The target was GU361_03615, a UPF0201 protein from Thermoprotei, or possibly one domain of it. The binder was a 124-residue nanobody, and the site was an acidic target strand together with a neighbouring helix.

Target sequence: MQWRVIVEVPLRKTEDEGKILELINKIMDPDEVTIEESGVEKVVIAKARCLSSLSKLFSSLRRERILDATRKRLRSGVKGDTIIFMIHKQALVVGRVSLVDDIRESPLGAVVVKIQYPDPMKVIDWLAPPTSQGKPIYQGGLPENDCVS

Starting nanobody: QVQLQESGGGLVQAGDSLRLSCAASGRTFSINSMGWFRQAPGKEREFVAGINLRLPIFHYADFVKGRFTISRDNVKNTVYLQMNSLKPEDTAVYYCAATRREVFSSDEEKIDYWGQGTQVTVSS

Predicted structure:
Amino acid sequence: MQWRVIVEVPLRKTEDEGKILELINKIMDPDEVTIEESGVEKVVIAKARCLSSLSKLFSSLRRERILDATRKRLRSGVKGDTIIFMIHKQALVVGRVSLVDDIRESPLGAVVVKIQYPDPMKVIDWLAPPTSQGKPIYQGGLPENDCVS
Amino acid sequence: QVQLQESGGGLVQAGDSLRLSCAASGRTFSINSMGWFRQAPGKEREFVAGINLRLPIFHYADFVKGRFTISRDNVKNTVYLQMNSLKPEDTAVYYCAATRREVFSSDEEKIDYWGQGTQVTVSS
């Protein structure tokens, strides 16, 4: 099954699965969550069929006024039909969205976000449109065919 | 307060499949997740898989990746473990378990209710 949004969060031995679910819910409304174990390591994987599942992230980017920086990071994270970027895990615990370039910038691992859509720039224009003086110049709408079929 | 009844165990050949079932009865509104542990002869009991009873939240041990699938009947208080490509190393007593937690824990000390177990034997 193909997904529009996949969020992966490492779960440290000392961390509670419920707290990681709360963290994910700050940026996304998942349709499915799986906890996978690999030795002593765990990863919480949240998946959604629709781009609109990111409405909380959408709102946070505007509230934090980080659209310009976010746009740059999203564009650099495009690989084919997929956008990959990372959010600082500890900052998100306190409700702040802070994008990182290197997983080492987030000591307990990064929140990895993967967005799949045939035209990634339409997603970027929706999430992080270009700005002038901190305000969007043009607010693109939610892309068509928001959900996988 | 909650009783768990496993079924579906038995003797099979390597490469075969089996489907285990676990039916919960009693005060089932008090549990939020169910799953499976197993104990092979001479070994400690180990986590296999778990599922939330109302939300699509799954938990799998590393060793079952791609071979075992946990599911539930949304109408009944029943969970299933589909075991494919069975190996002699899968021989164990399989225990159904239930917990009040949203995520079924791999730590057996966090399990609230246990079934009696069902024997699965996989011969070469």
């Amino acid at each position: 099954m193909q997904w529009r949004v996949i969020v992966e969060v490492p779960l440290r031995k000392t961390e509670d699965e419920g707290k990681i679910l709360e963290l994910i819910n700050k940026i996304m409304d998942p349709d499915e969550v799986t906890i996978e174990e690999s030795g002593v390591e765990k990863v919480v994987i949240a998946k959604a069929r629709c781009l609109s599942s990111l409405s909380k992230l959408f709102s946070s980017l505007r509230r934090e006024r980080i659209l310009d920086a976010t746009r740059k990071r999203l564009r650099s994270g495009v690989k084919g039909d997929t956008i990959i970027f990372m959010i600082h895990k500890q900052a998100l615990v306190v409700g702040r969205v802070s994008l990182v370039d290197d997983i080492r910038e987030s000591p307990l691992g990064a929140v990895v976000v993967k967005i799949q859509y045939p035209d990634p720039m339409k997603v970027i224009d929706w999430l992080a449109p270009p700005t002038s003086q901190g305000k969007p110049i043009y607010q693109g709408g939610l892309p068509e065919n928001d959900c996988v079929s | 307060q909650v009783q768990l009844q496993e079924s579906g165990g038995g003797l099979v050949q390597a490469g075969d499949s089996l489907r285990l079932s676990c039916a919960a009865s009693g005060r089932t509104f008090s549990i939020n997740s169910m799953g499976w542990f197993r104990q092979a002869p001479g070994k400690e009991r180990e986590f296999v898989a778990g599922i939330n009873l109302r939300l699509p939240i799954f938990h799998y041990a590393d060793f079952v990746k791609g071979r075992f699938t946990i599911s539930r009947d949304n109408v009944k208080n029943t969970v299933y473990l589909q075991m494919n490509s069975l190996k002699p190393e899968d021989t164990a007593v399989y225990y159904c378990a239930a917990t009040r937690r949203e995520v079924f824990s791999s730590d057996e000390e966090k399990i609230d209710y246990w079934g009696q177990g069902t024997q699965v034997t996989v011969s070469s």

All structures and binding outcomes here came from computation, and none was measured. Numbering is sequential along each chain, not an antibody scheme.

At the start, the binder's Pro56, Phe58 and Tyr60 formed backbone hydrogen bonds with the target strand at Val33 and Ile35. In CDR3, Val103 lay against the target's Glu17 and Ile35, and Ser106 hydrogen-bonded to Glu37 and Lys42. Every edit was made to the binder and compared with the reference, meaning the best design so far.

## Trial 1: position 59

Changing histidine 59 to lysine in CDR2 was predicted to be helpful. Histidine had rested on the target's Ile35 and hydrogen-bonded to Glu37. Lysine kept the Ile35 contact and formed salt bridges with both Glu17 and Glu37, which probably outweighed its closeness to the positive Lys42. The binder's Tyr60 and Asp62 gained backbone hydrogen bonds to Glu37, although Ser106 lost its bond to Lys42. This design became the reference.

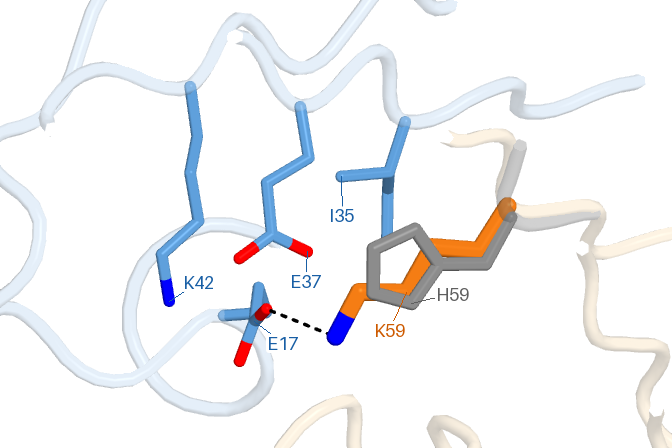
Histidine 59 (gray) to lysine (orange), with the target's Glu17, Ile35, Glu37 and Lys42 in blue. These views use one predicted model apiece and draw its polar contacts as dashes; a bond that most other predictions lack is treated as absent in the text.

## Trial 2: position 58

With phenylalanine 58 changed to glycine, the nanobody was expected to be a much weaker binder. The ring had lain against the target's Glu32 while the backbone paired with Val33 and Ile35. No reliable binding geometry emerged, perhaps because glycine removed the packing and loosened the paired backbone.

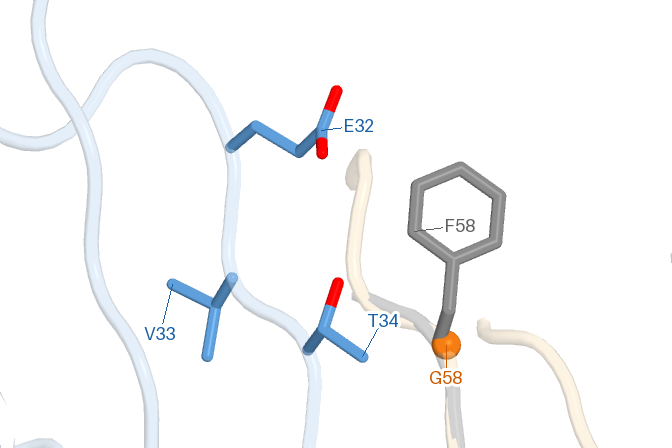
Phenylalanine 58 to glycine, overlaid on the reference pose beside target residues Glu32, Val33 and Thr34.

## Trial 3: positions 58 and 103

Phenylalanine 58 to asparagine, with valine 103 to threonine, was predicted to be very harmful. Both edits put polar groups where nonpolar ones had touched the target, at Glu32 and at Glu17 and Ile35 respectively. The complex could not be modelled confidently, and neither edit could be blamed alone.

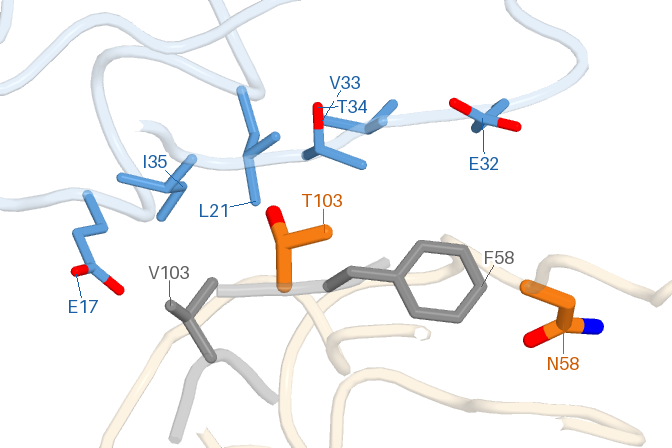
Phenylalanine 58 to asparagine and valine 103 to threonine, near the target's Glu17, Glu32 and Ile35.

## Trial 4: positions 58 and 59

A variant combining phenylalanine 58 to aspartate and lysine 59 to arginine was predicted to bind far more weakly. Its placement was uncertain. Aspartate may have been repelled by the target's Glu32, so this said little about whether arginine could preserve lysine's salt bridges.

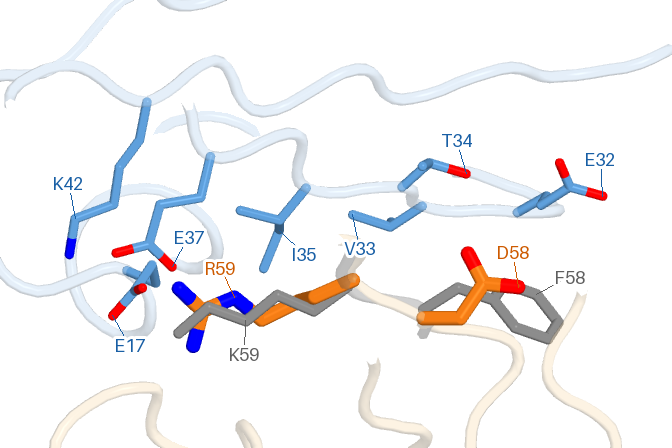
Phenylalanine 58 to aspartate and lysine 59 to arginine, overlaid on the reference pose near target Glu17, Glu32 and Glu37.

## Trial 5: positions 58 and 59

Pairing phenylalanine 58 to proline with lysine 59 to glutamate was predicted to do great harm. No dependable pose was found. Proline lacks the backbone NH used in strand pairing, and glutamate would face the target's negative Glu17 and Glu37, so either could have been responsible.

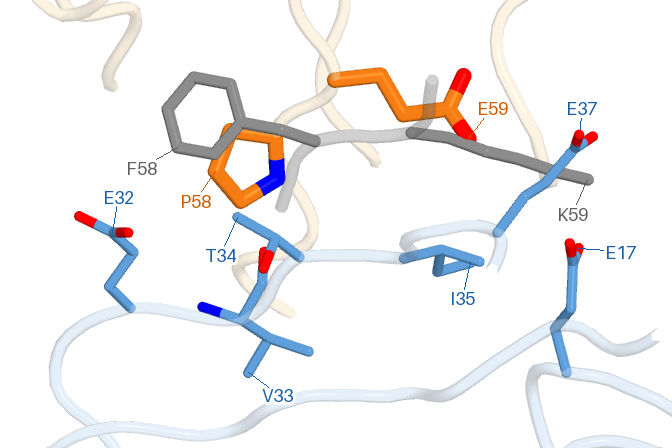
Phenylalanine 58 to proline and lysine 59 to glutamate, with the target's Glu17, Val33, Ile35 and Glu37.

## Trial 6: positions 55 and 58

Leucine 55 to arginine, plus phenylalanine 58 to tyrosine, gave a design predicted to bind more tightly. Leucine had made no consistent contact, and arginine only grazed the target's Asn25. Tyrosine kept phenylalanine's Glu32 packing and backbone bonds. These contacts did not explain the gain or show which edit supplied it. Both entered the reference.

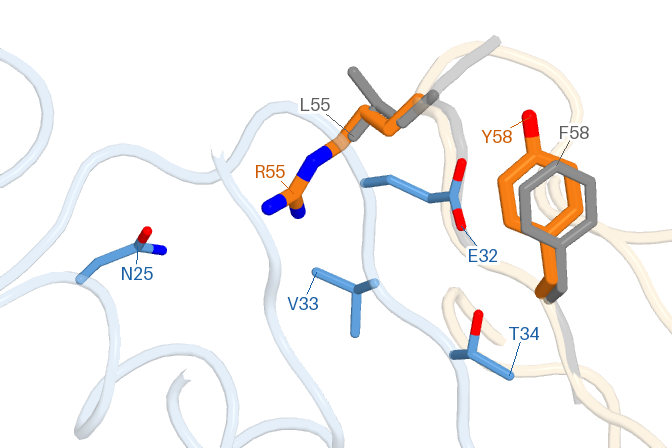
Leucine 55 to arginine and phenylalanine 58 to tyrosine, with target residues Asn25, Glu32 and Val33.

## Trial 7: positions 56 and 103

After proline 56 to tryptophan and valine 103 to serine, a far weaker binder was expected. Proline had touched the target's Glu32 and bonded through its backbone to Val33, but the variant had no trustworthy pose. Tryptophan may have been too bulky, or serine too small and polar to cover Ile35.

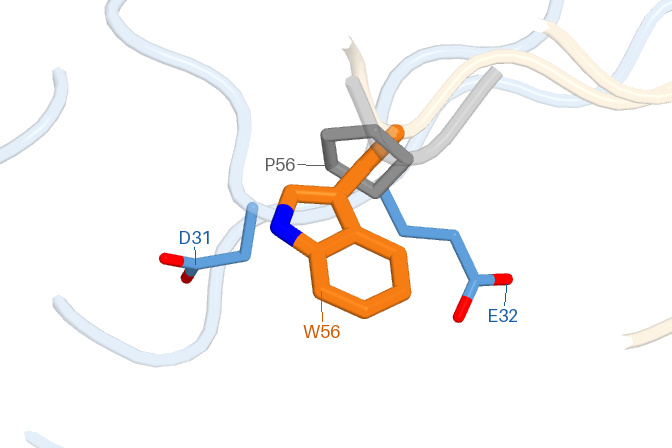
Proline 56 to tryptophan, overlaid on the reference pose beside the target's Asp31 and Glu32.

## Trial 8: positions 57 and 106

Isoleucine 57 to methionine and serine 106 to histidine were together predicted to be very harmful. Isoleucine had rested on the target's Val33, and serine had hydrogen-bonded to Glu37. Differently shaped side chains might have disturbed either contact, but the modelled complex was too uncertain to tell.

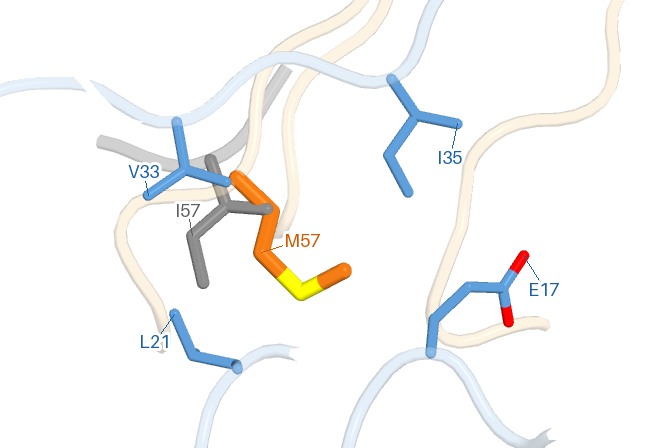
Isoleucine 57 to methionine, near the target's Leu21, Val33 and Ile35.

## Trial 9: positions 55 and 59

The design with arginine 55 to methionine and lysine 59 to histidine was predicted to bind much more weakly. Methionine lost the faint contact with the target's Asn25. Histidine still touched Ile35, but both salt bridges disappeared, as did the backbone bonds from the binder's Tyr60 and Asp62 to Glu37. New contacts, including binder Arg101 with target Asp16, did not compensate. This largely reversed trial 1, suggesting that losing lysine mattered.

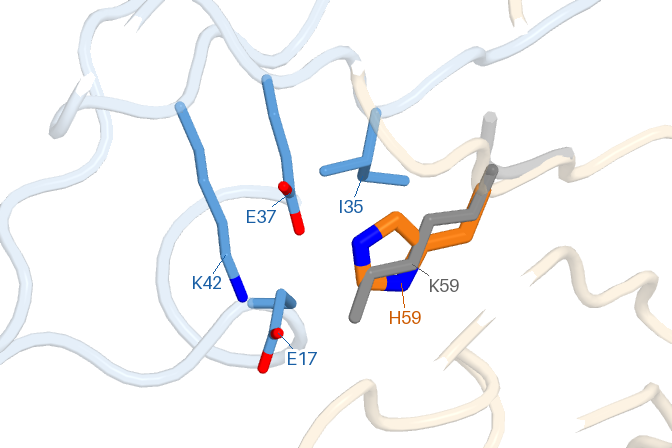
Lysine 59 to histidine, with target residues Glu17, Ile35, Glu37 and Lys42.

## Trial 10: position 58

Tyrosine 58 to tryptophan was predicted to be severely harmful. Tyrosine's Glu32 packing and strand pairing gave way to an uncertain pose. Being aromatic was apparently not enough, and the larger double ring may have fitted poorly.

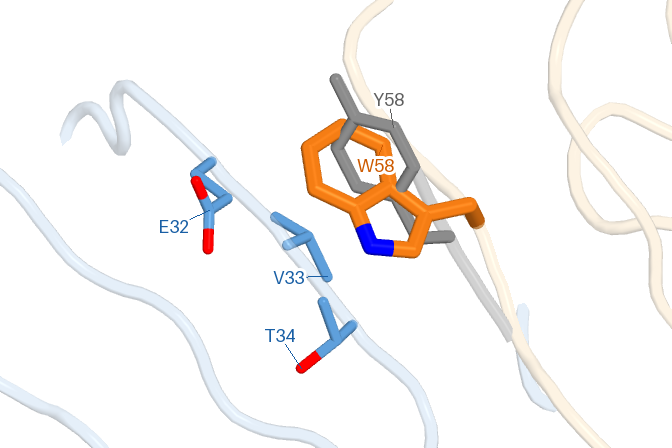
Tyrosine 58 to tryptophan, beside the target's Glu32, Val33 and Thr34.

## Trial 11: positions 56 and 103

With proline 56 to lysine and valine 103 to isoleucine, the nanobody was expected to be a stronger binder. Lysine retained proline's contacts with the target's Glu32 and Val33, without adding a salt bridge. Isoleucine kept Glu17 and Ile35 and also reached Leu21. Broader hydrophobic packing was a plausible cause, as was extra positive charge near an acidic strand, but the edits were not separated. Both joined the reference.

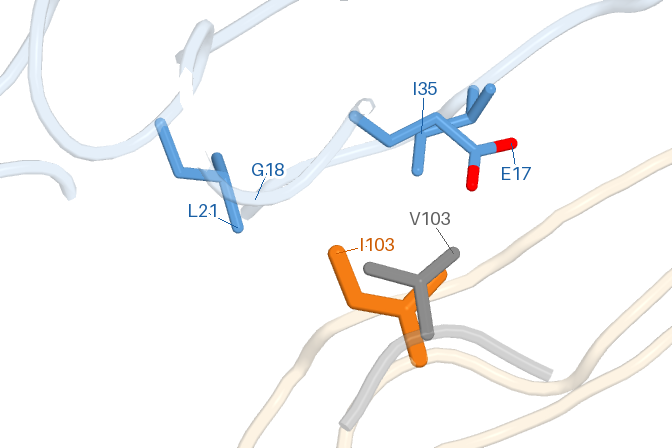
Valine 103 to isoleucine, with the target's Glu17, Gly18, Leu21 and Ile35.

## Trial 12: positions 58 and 59

Much weaker binding was predicted for tyrosine 58 to leucine with lysine 59 to alanine. Leucine kept the backbone bond to the target's Val33 but lost the Ile35 bond and Glu32 packing. Alanine, unable to form salt bridges, only brushed Ile35. The backbone bonds to Glu37 vanished again, suggesting that Lys59 helped hold that end of the pairing.

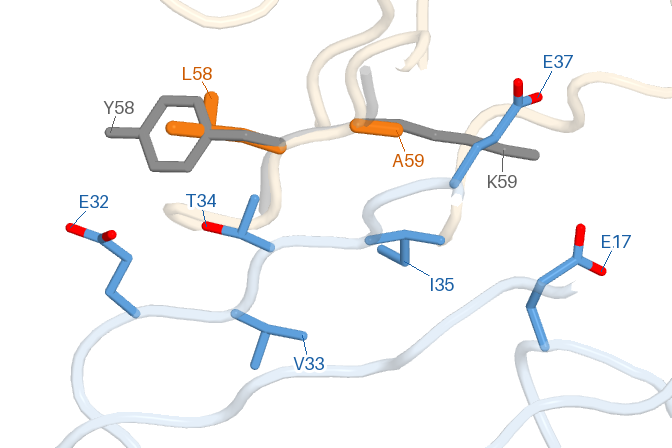
Tyrosine 58 to leucine and lysine 59 to alanine, near target Glu17, Glu32, Ile35 and Glu37.

## Trial 13: positions 57 and 103

Isoleucine 57 to valine, alongside isoleucine 103 to glutamate, was predicted to be highly harmful. No convincing pose remained. Valine offered less surface to the target's Val33, while glutamate would bring negative charge against Glu17 and the nonpolar Leu21 and Ile35. The latter seemed the harsher change, though it was not tested alone.

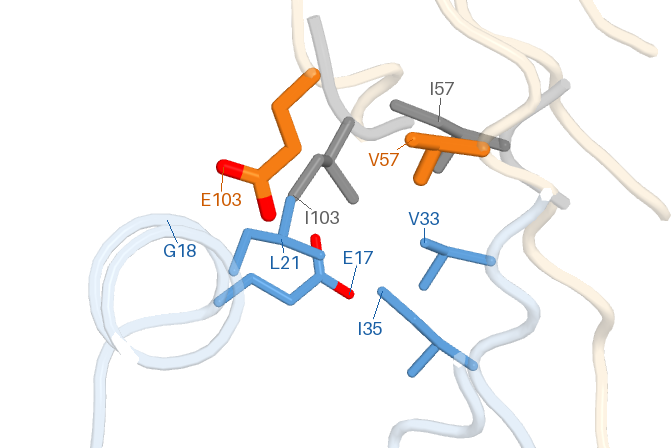
Isoleucine 57 to valine and isoleucine 103 to glutamate, with target Glu17, Leu21, Val33 and Ile35.

## Trial 14: position 56

Changing lysine 56 to histidine produced a design predicted to bind far more weakly. The backbone bond to the target's Val33 survived, but the packing against Glu32 did not. Both proline and lysine had made that contact, so its loss may have mattered, along with the reduced positive charge.

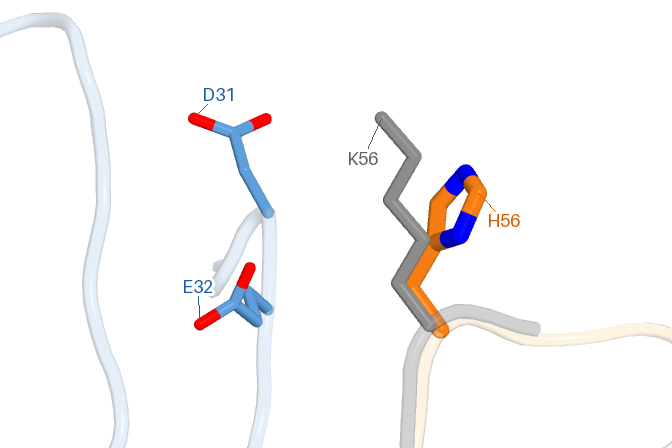
Lysine 56 to histidine, beside the target's Asp31 and Glu32.

## Trial 15: positions 58 and 106

Tyrosine 58 to valine, combined with serine 106 to phenylalanine, was expected to make a much weaker binder. The variant could not be placed reliably. Valine may have been too short to cover the target's Glu32, and phenylalanine had no hydroxyl to offer Glu37.

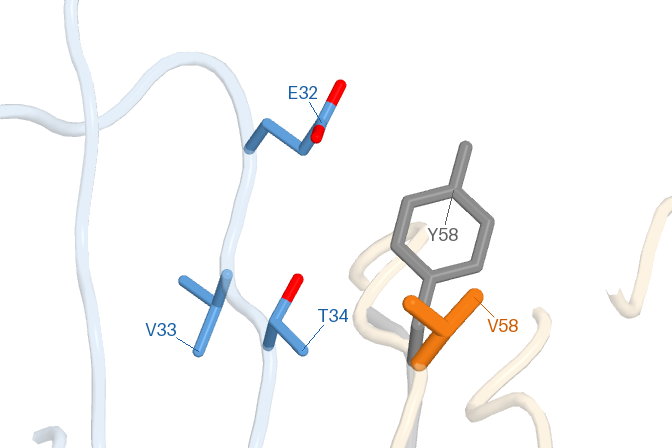
Tyrosine 58 to valine, overlaid on the reference pose near target Glu32, Val33 and Thr34.

## Trial 16: positions 57 and 106

Isoleucine 57 to phenylalanine and serine 106 to proline were jointly predicted to be very harmful. The pose was again unresolved. A ring might have crowded the target's Val33, while proline removed the hydroxyl that could bond to Glu37 and may have reshaped CDR3.

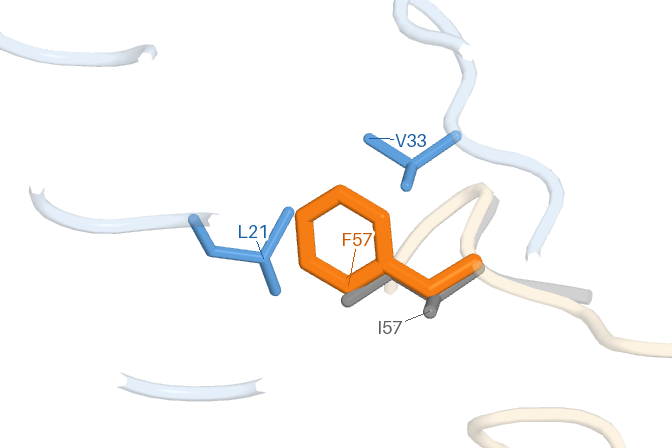
Isoleucine 57 to phenylalanine, overlaid on the reference pose near the target's Leu21 and Val33.

## Trial 17: positions 58 and 106

The variant with tyrosine 58 to alanine and serine 106 to asparagine was predicted to bind much more weakly. Alanine kept both backbone bonds, asparagine still hydrogen-bonded to the target's Glu37, and the binder's Asp62 gained contacts with Glu37 and Gly39. The contact lost was the ring's packing against Glu32, suggesting that strand pairing alone was insufficient.

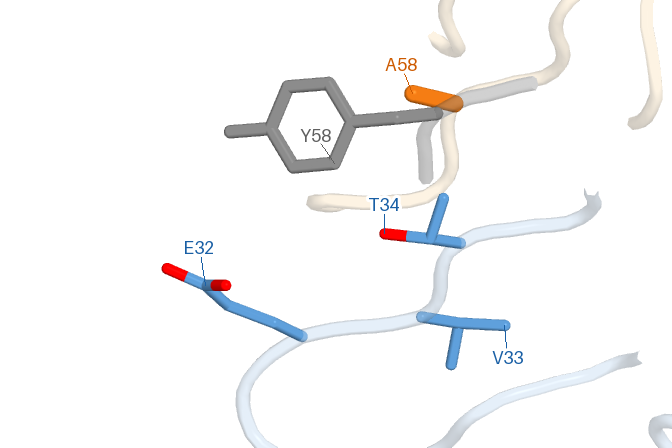
Tyrosine 58 to alanine, beside the target's Glu32, Val33 and Thr34.

## The best design

The trial 11 design was best overall, with a confidently modelled interface, and was predicted to bind far more tightly than the start. It carried Arg55, Lys56, Tyr58, Lys59 and Ile103.

Final nanobody: QVQLQESGGGLVQAGDSLRLSCAASGRTFSINSMGWFRQAPGKEREFVAGINLRRKIYKYADFVKGRFTISRDNVKNTVYLQMNSLKPEDTAVYYCAATRREIFSSDEEKIDYWGQGTQVTVSS

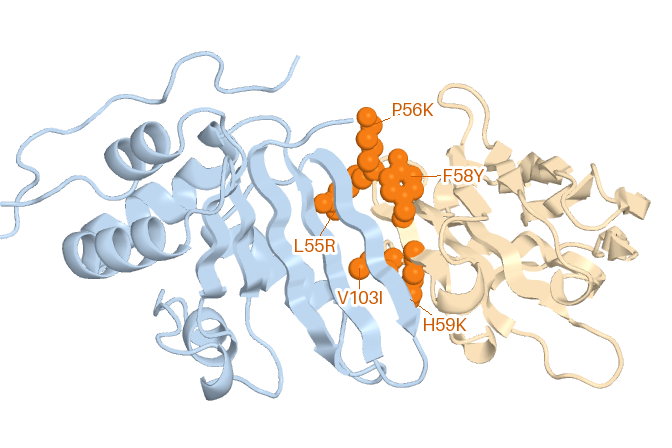
The final complex, with the target pale blue, the binder pale orange and the changed side chains as orange spheres.

## What the target wants

The predictions favored backbone pairing from binder residues 56, 58, 60 and 62 to the target's Val33, Ile35 and Glu37. The best-supported side-chain choices were lysine at 59, bridging Glu17 and Glu37, and a single aromatic ring at 58, lying against Glu32. Position 56 appeared to need Glu32 contact too, with lysine preferred over histidine.

With less certainty, because these positions were only edited in pairs, the predictions favored isoleucine at 57 against Val33, isoleucine at 103 against Leu21 and Ile35, and serine at 106 bonding to Glu37. Arg55 sat at the margin, its contribution unclear.

They argued against glycine or tryptophan at 58, and against giving up Lys59. Designs with other non-aromatic residues at 58, acidic residues facing the target's glutamates, or polar residues at 103 also fared badly, although each carried a second edit.